Q: The target is a bacterial DUF3299 domain-containing protein.

Target sequence: MRRTLAFAFTACMVGVLPATSWAQATSASPAPRASATAPRHLLWTDLTPKDWDPGKLMRERFKGQNFDLLSDDDPKVQALMDAMRELWDAAPVNDAMNGVSGRLPGYIVPLEESAKGLKEFLLVPYYGACIHSPPPPANQIVHVRLAQPVKGFRTMDTVWVHGTLEVARSKSDMGVSAYRIDARKVEAYTREKPQPAR

Starting minibinder sequence: GLEEIKKELKEVYKELMRGFLPKKRGRELEKKYERLKREYRALGEEPDEQIEQIMELIDIPLPQWKARADPQLEYARKMVRGEPVQ

Predicted structure:
């Protein structure tokens, strides 16, 4: 009897209590910058458009070609590598992520560092990116800038970068990043830091 | 001198970071890096933080099964074959 009332009460009140839907109705008032007061865990997967399929593009471009028996120095193999780099540099952004505040975890790749510490770096989603692993595409690289240098971080340290994500494609001698964060804060990721493999 | 060696190390690093290099160019850069590293170490200078971080990244050991394969070229081959990539 009491449990039956609780079930009927709970089911009806929970179903009617999309008063959370009233909270959605307040979406007309939330300023975009209000999202900066609650740190979102930004996801690398949200930075890649869902309809971008680089594998399909490469298969169409090289349809009917077999690279497995070619010498690594073959011009066709070199064309394959050039096409990968071109595709990666042109990787599209998810425009819905422009102006979203939160924190993004990743690995540090230094760009500019002074005796005062690290001021500018690339943030990448996996260890050893670009040299010992395939580079991430441009939509999986974030250009991070700091107002003041920070100390205590090393190449491939894992960090949280706090700030507002902006669509800002940047070309440099090191490649193309499709996003930027002017960081409010950089802090060590509390999980175990990667160590160089030995 | 030392400043020229540091400049050349930074240029090698920047090019390696681009990725998907032609195999011949990648081997040229590896040879150049090993020479520059030896020259830098031979000067006996106190470590430059930026240069040490660059060399640390380049020197990350590969797993032994990958030591003779180009992982970026194999990634590209897998994409064209329609195989899963990591």
């Amino acid at each position: 009897m009491r449990r039956t009332l609780a079930f009927a009460f709970t089911a009806c009140m929970v179903g009617v209590l999309p008063a959370t839907s009233w909270a959605q109705a307040t979406s007309a008032s939330p300023a975009p910058r209000a999202s900066a007061t609650a740190p979102r865990h930004l996801l690398w997967t949200d930075l890649t458009p869902k309809d971008w399929d680089p594998g399909k593009l490469m298969r169409e471009r090289f349809k009917g070609q077999n690279f497995d028996l070619l010498s690594d120095d073959d011009p066709k193999v070199q064309a394959l590598m050039d096409a990968m780099r071109e595709l990666w540099d042109a990787a599209p952004v998810n425009d819905a992520m422009n102006g979203v505040s939160g924190r993004l975890p990743g690995y540090i790749v230094p760009l500019e560092e002074s005796a005062k510490g690290l001021k500018e770096f690339l943030l990448v989603p996996y260890y050893g990116a670009c040299i010992h692993s395939p580079p991430p595409p441009a939509n999986q690289i974030v250009h991070v800038r700091l107002a003041q240098p920070v100390k205590g971080f090393r190449t491939m340290d894992t960090v949280w970068v706090h700030g507002t994500l902006e669509v800002a494609r940047s070309k440099s001698d090191m490649g193309v990043s499709a996003y930027r964060i002017d960081a409010r804060k950089v802090e060590a990721y509390t999980r175990e830091k990667p160590q160089p493999a030995r | 001198g030392l400043e020229e060696i540091k400049k050349e190390l930074k240029e090698v690093y920047k090019e390696l970071m681009r990725g998907f290099l032609p195999k011949k160019r990648g081997r040229e850069l590896e040879k150049k890096y090993e020479r520059l590293k030896r020259e830098y170490r031979a000067l006996g200078e106190e470590p430059d933080e930026q240069i040490e971080q660059i060399m640390e990244l380049i020197d990350i050991p590969l797993p032994q099964w990958k030591a003779r394969a180009d992982p970026q070229l194999e990634y590209a081959r897998k994409m064209v074959r329609g195989e899963p990539v990591q």

A: Every structure and change in binding described here is predicted rather than measured.

Q: What does p.Tyr75Pro do to the binder?

A: Tyr75, in the binder's third helix, rests against the target's Met84, Trp88 and Pro134. Computed binding goes down with proline there, and the variant has no reliable placement on the target. Proline removes the aromatic ring and cannot donate a backbone hydrogen bond, so both the packing and the helix probably suffer.

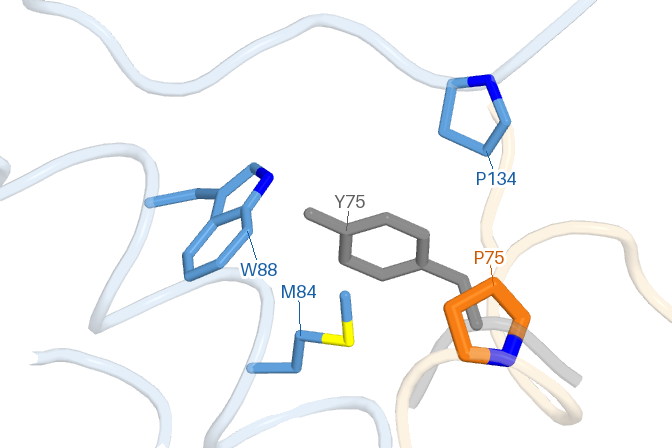
The p.Tyr75Pro site, with the old side chain in gray, the new one in orange, and target Met84, Trp88 and Pro134 in blue. In every panel, a dashed line is a polar contact in that particular model; the text counts only contacts that most of the models share.

Q: What about p.Lys24Glu, in the second helix?

A: Lys24 only grazes target Asp73. Predicted affinity decreases sharply, and no dependable bound arrangement emerges. Reversing the charge beside an aspartate plausibly turns attraction into repulsion.

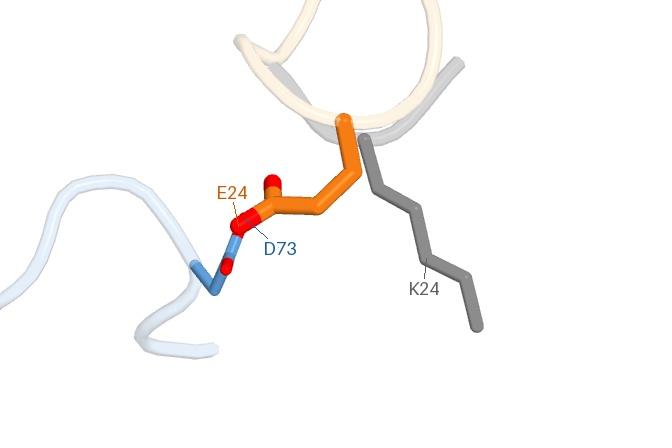
The p.Lys24Glu variant laid onto the earlier design's pose, beside target Asp73.

Q: How does p.Ile58Ser fare?

A: Ile58, in the third helix, brushes target Ile131 and His132. The replacement is predicted to be strongly deleterious, leaving the binder's position uncertain. Such faint contacts do not explain so large a loss; isoleucine may instead support the binder's own fold.

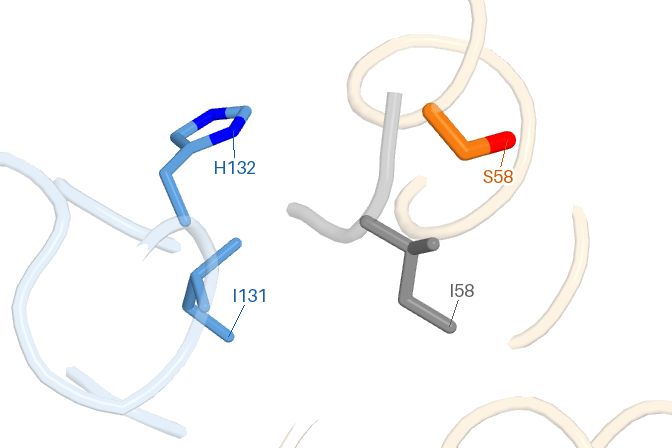
The p.Ile58Ser replacement with target Ile131 and His132.

Q: And p.Arg18Glu together with p.Val80Asp?

A: Arg18, in the first helix, forms a salt bridge with target Asp89 and lies against Asp173, Met174, Gly175 and the like-charged Arg85. Val80, in the third, nestles against target Met58, Phe62 and Phe67. Computed binding goes down steeply, with no trustworthy pose. An acid facing Asp89 and a charge in a hydrophobic patch could each be costly, but their effects cannot be separated.

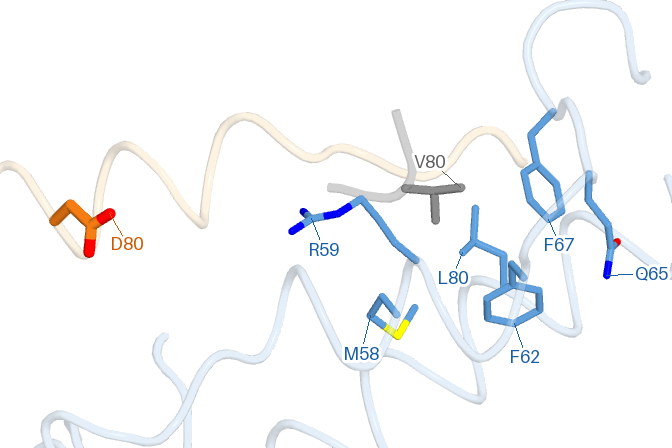
The p.Val80Asp replacement laid onto the earlier design's pose, near target Met58, Phe62 and Phe67.

Q: What happens with p.Tyr13Gly?

A: Tyr13, in the first helix, leans on target Met174. Predicted affinity decreases, and the binder cannot be placed with confidence. Glycine offers no side chain for packing, and its flexibility probably loosens the helix.

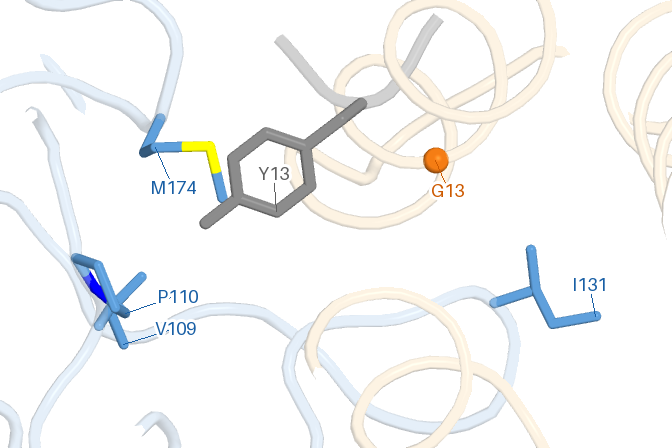
The p.Tyr13Gly site with target Val109, Pro110, Ile131 and Met174.

Q: What if p.Ile58Leu is paired with p.Leu73Pro?

A: Ile58 skims target Ile131 and His132, while Leu73, further along the third helix, contacts target Asp72, Val77 and Met81. The pair is predicted to be deleterious, and its bound geometry is unresolved. Proline within a helix is the natural suspect, although neither replacement appears alone.

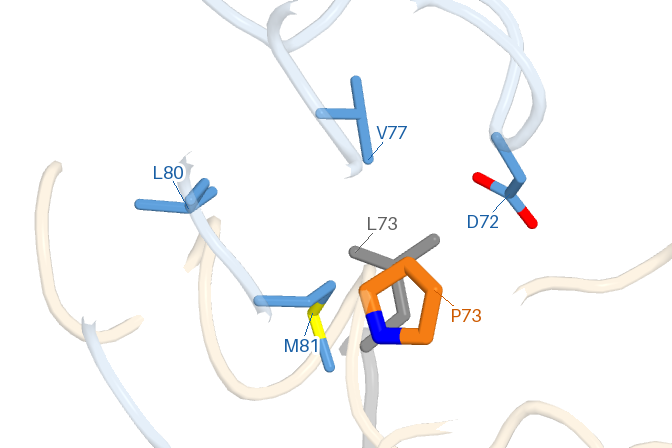
The p.Leu73Pro replacement among target Asp72, Val77, Leu80 and Met81.

Q: What comes of p.Leu21Trp?

A: Leu21, in the loop after the first helix, lightly touches target Met81 and Arg85. Computed binding stays about the same. Tryptophan also reaches target Cys130 and Ile131, but all its contacts are glancing, which may be why the extra bulk adds little.

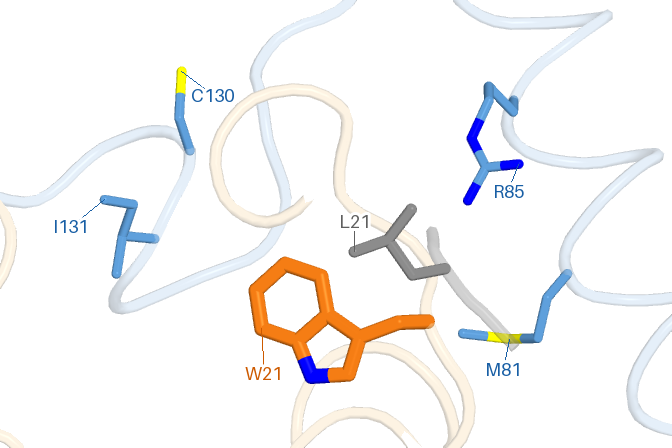
The p.Leu21Trp site with target Met81, Arg85, Cys130 and Ile131.

Q: How about p.Leu73Val?

A: Leu73 sits against target Asp72, Val77 and Met81, and shortening it is predicted to be neutral. Valine keeps the same partners, suggesting that a smaller hydrophobic side chain suffices.

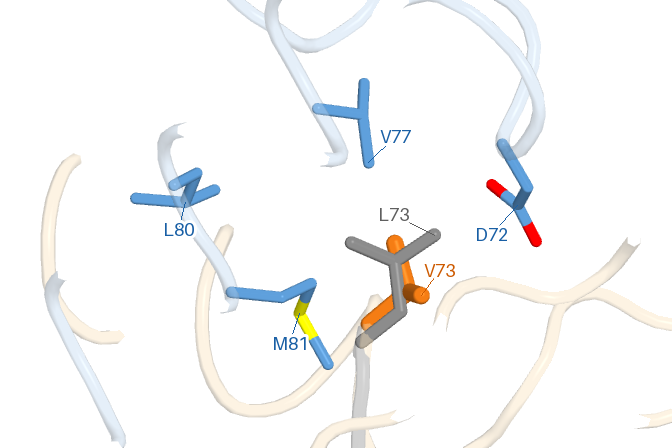
The p.Leu73Val replacement beside target Asp72, Val77, Leu80 and Met81.

Q: And p.Arg81Lys?

A: Arg81, in the third helix, lies against target Asp68 and forms a salt bridge with it. Predicted affinity is essentially unchanged. Lysine preserves these interactions, so either positive side chain seems to serve. The starting design remains the incumbent.

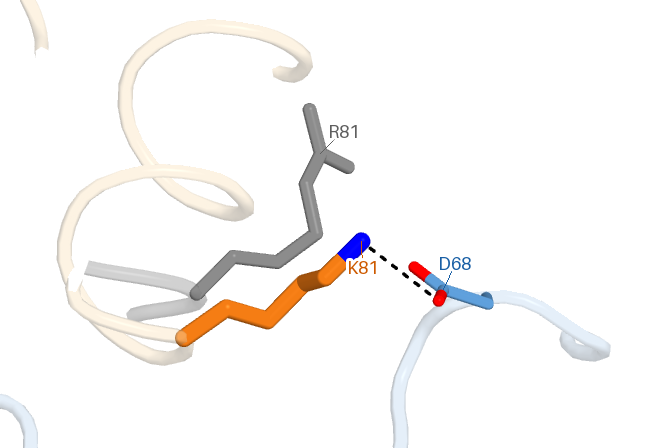
The p.Arg81Lys replacement next to target Asp68.

Q: What does p.Tyr13Arg with p.Leu21Val do?

A: Tyr13 rests on target Met174, and Leu21 grazes target Met81 and Arg85. Computed binding goes up, making this variant the incumbent. Arg13 only brushes Met174, and Val21 has no lasting target contact. The binder shifts: its Phe20 leaves target Met84, Arg85 and Trp88 and meets Asp72, while its Pro22 gains Asp72 and Asp73. These contacts do not clearly explain the gain, and neither replacement can take sole credit.

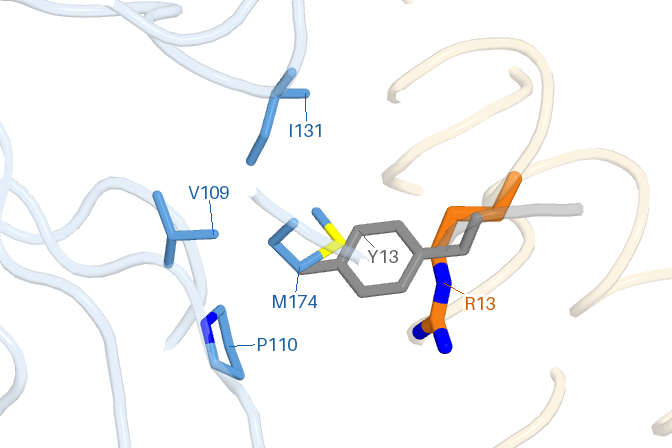
The p.Tyr13Arg site with target Val109, Pro110, Ile131 and Met174.

Q: On that background, what does p.Pro61Thr do?

A: Pro61, in the third helix, presses against target His132. The replacement is predicted to be beneficial and is carried forward. Threonine scarcely reaches target Ile131, but the pose moves again. Binder Gly19 and Phe20 gain backbone hydrogen bonds with target Arg85, and Phe20 returns to Met84, while Phe20 and Pro22 give up their new packing around Asp72 and Asp73. Removing a proline may relax the helix and let the distant loop settle better.

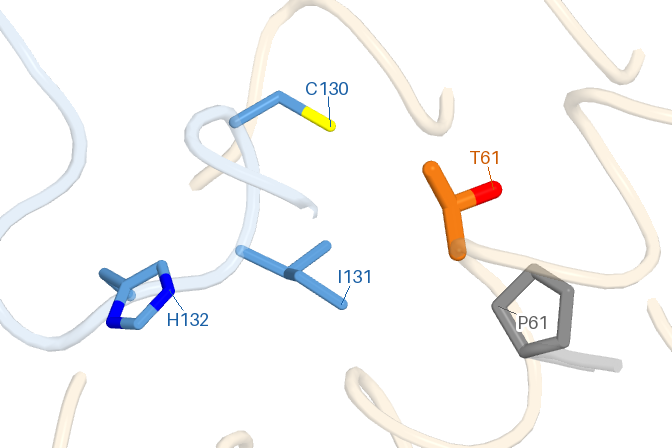
The p.Pro61Thr replacement near target Cys130, Ile131 and His132.

Q: What about p.Gln64Thr plus p.Met79Asn?

A: Both lie in the third helix. Gln64 contacts target Tyr127 and Ile131, and Met79 fits among target Pro54, Gly55, Met58, Met84 and Trp88. Predicted affinity decreases greatly, so the incumbent stands. In a shifted pose, Thr64 hydrogen-bonds to target His132, Asn79 retains only Gly55 and Met58, and binder Arg18 loses its salt bridge. A short polar residue probably suits the methionine's hydrophobic pocket poorly, though Thr64 may contribute.

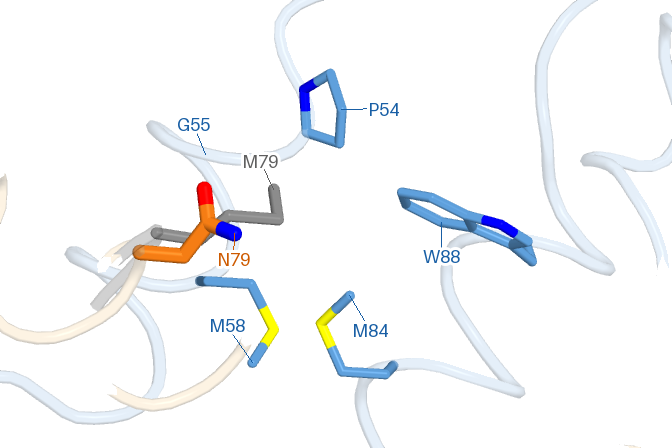
The p.Met79Asn site with target Pro54, Gly55, Met58, Met84 and Trp88.

Q: How does p.Met17Phe compare with the incumbent?

A: Met17, in the first helix, touches target Cys130 and Met174. Predicted affinity increases, and this variant becomes the incumbent. Phenylalanine keeps Met174 and reaches target Ile141 and the strand residues Val109, Leu122 and Val124. Its broad, rigid ring likely fills this hydrophobic surface better. Nearby, binder Lys10 gains a salt bridge with target Asp173, and binder Lys14 settles against Met174.

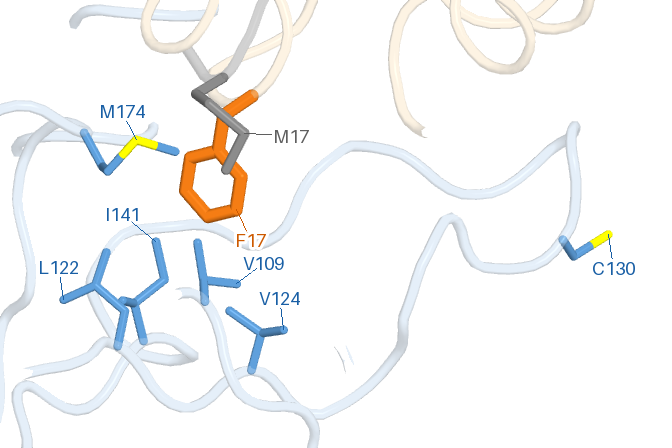
The p.Met17Phe replacement among target Val109, Leu122, Val124, Cys130, Ile141 and Met174.

Q: What is the effect of p.Glu49Leu?

A: Glu49, in the third helix, has no persistent target partner in the incumbent. Computed binding holds roughly level, and the replacement is not kept. Leucine meets target Ser114, but a small polar neighbour probably offers it little hydrophobic surface.

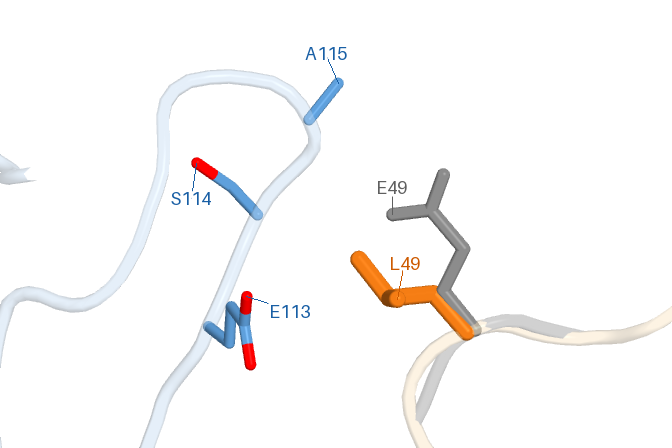
The p.Glu49Leu site with target Glu113, Ser114 and Ala115.

Q: And p.Lys14Ser combined with p.Phe17His?

A: Lys14 lies along target Asp173 and Met174, while Phe17 covers target Val109, Leu122, Val124, Ile141 and Met174. The combination is predicted to be deleterious and is set aside. The binder shifts, and Ser14 makes no stable contact. His17 hydrogen-bonds to the backbone of target Cys130 and Met174 but leaves the strand residues, and the salt bridges from binder Lys10 and Arg18 disappear. The new hydrogen bonds may not repay the lost hydrophobic packing, although the serine's share is unknown.

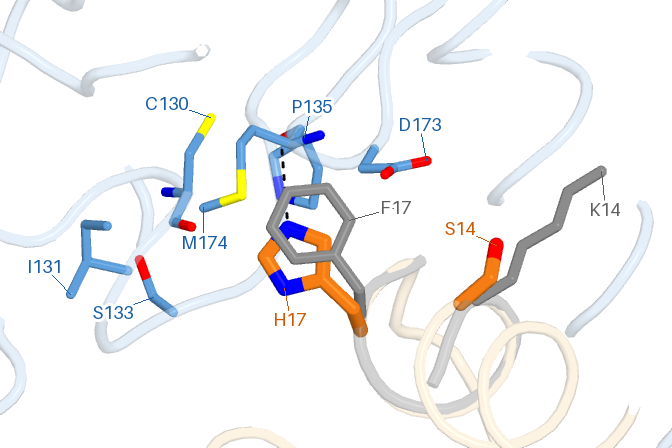
The p.Phe17His and p.Lys14Ser replacements, with the old binder laid onto the new pose, near target Cys130, Pro135, Asp173 and Met174.

Q: What happens with p.Lys10Asn and p.Met79Val together?

A: Lys10, in the first helix, pairs with target Asp173, and Met79 occupies the pocket of target Pro54, Gly55, Met58, Met84 and Trp88. Computed binding goes down by a wide margin. Asn10 has no steady partner, and Val79 reaches only Gly55 and Met58. Valine loses the same contacts as asparagine despite being hydrophobic, suggesting that length matters here. Neither variant isolates position 79, however, and the missing salt bridge may also count.

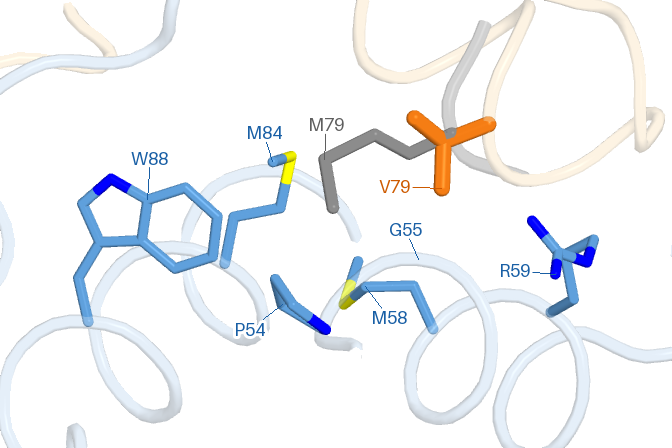
The p.Met79Val site with target Pro54, Gly55, Met58, Met84 and Trp88.

Q: Which design is best overall?

A: It is the incumbent carrying p.Tyr13Arg, p.Met17Phe, p.Leu21Val and p.Pro61Thr. Its predicted affinity is far above that of the start, and its interface is modelled with confidence.

Its sequence is: GLEEIKKELKEVRKELFRGFVPKKRGRELEKKYERLKREYRALGEEPDEQIEQIMELIDITLPQWKARADPQLEYARKMVRGEPVQ

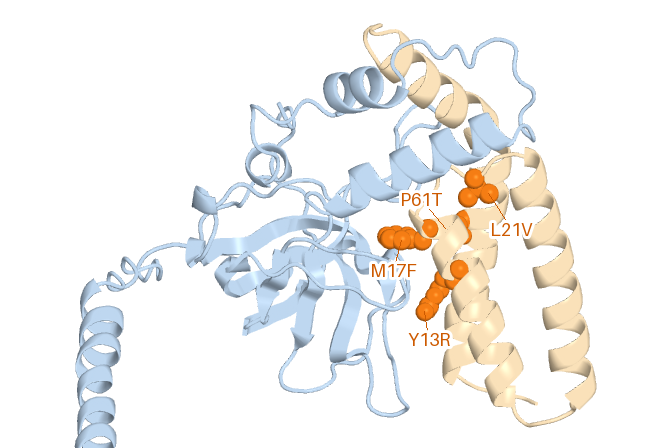
The whole final complex, with the target pale blue, the binder pale orange, and side chains that differ from the start as orange spheres.

Q: What does this target want from a binder?

A: The predictions favor hydrophobic side chains matched to each patch. The clearest case is phenylalanine at binder position 17, against target Val109, Leu122 and Val124. The binder's aromatic Phe20 and Tyr75 and its long Met79 gather around target Met84 and Trp88, while its compact Val80 meets Met58, Phe62 and Phe67. Position 73 accepts leucine or valine.

Around these patches, they favor positive residues at binder positions 10, 18, 24 and 81, facing target Asp173, Asp89, Asp73 and Asp68 respectively, though the evidence for 10 and 18 comes from paired replacements.

They disfavor proline at helical positions 61 and 75, glycine at 13, serine at 58 and glutamate at 24. Less certainly, the paired variants also argue against proline at 73, acids at 18 and 80, histidine at 17 and a shorter side chain at 79.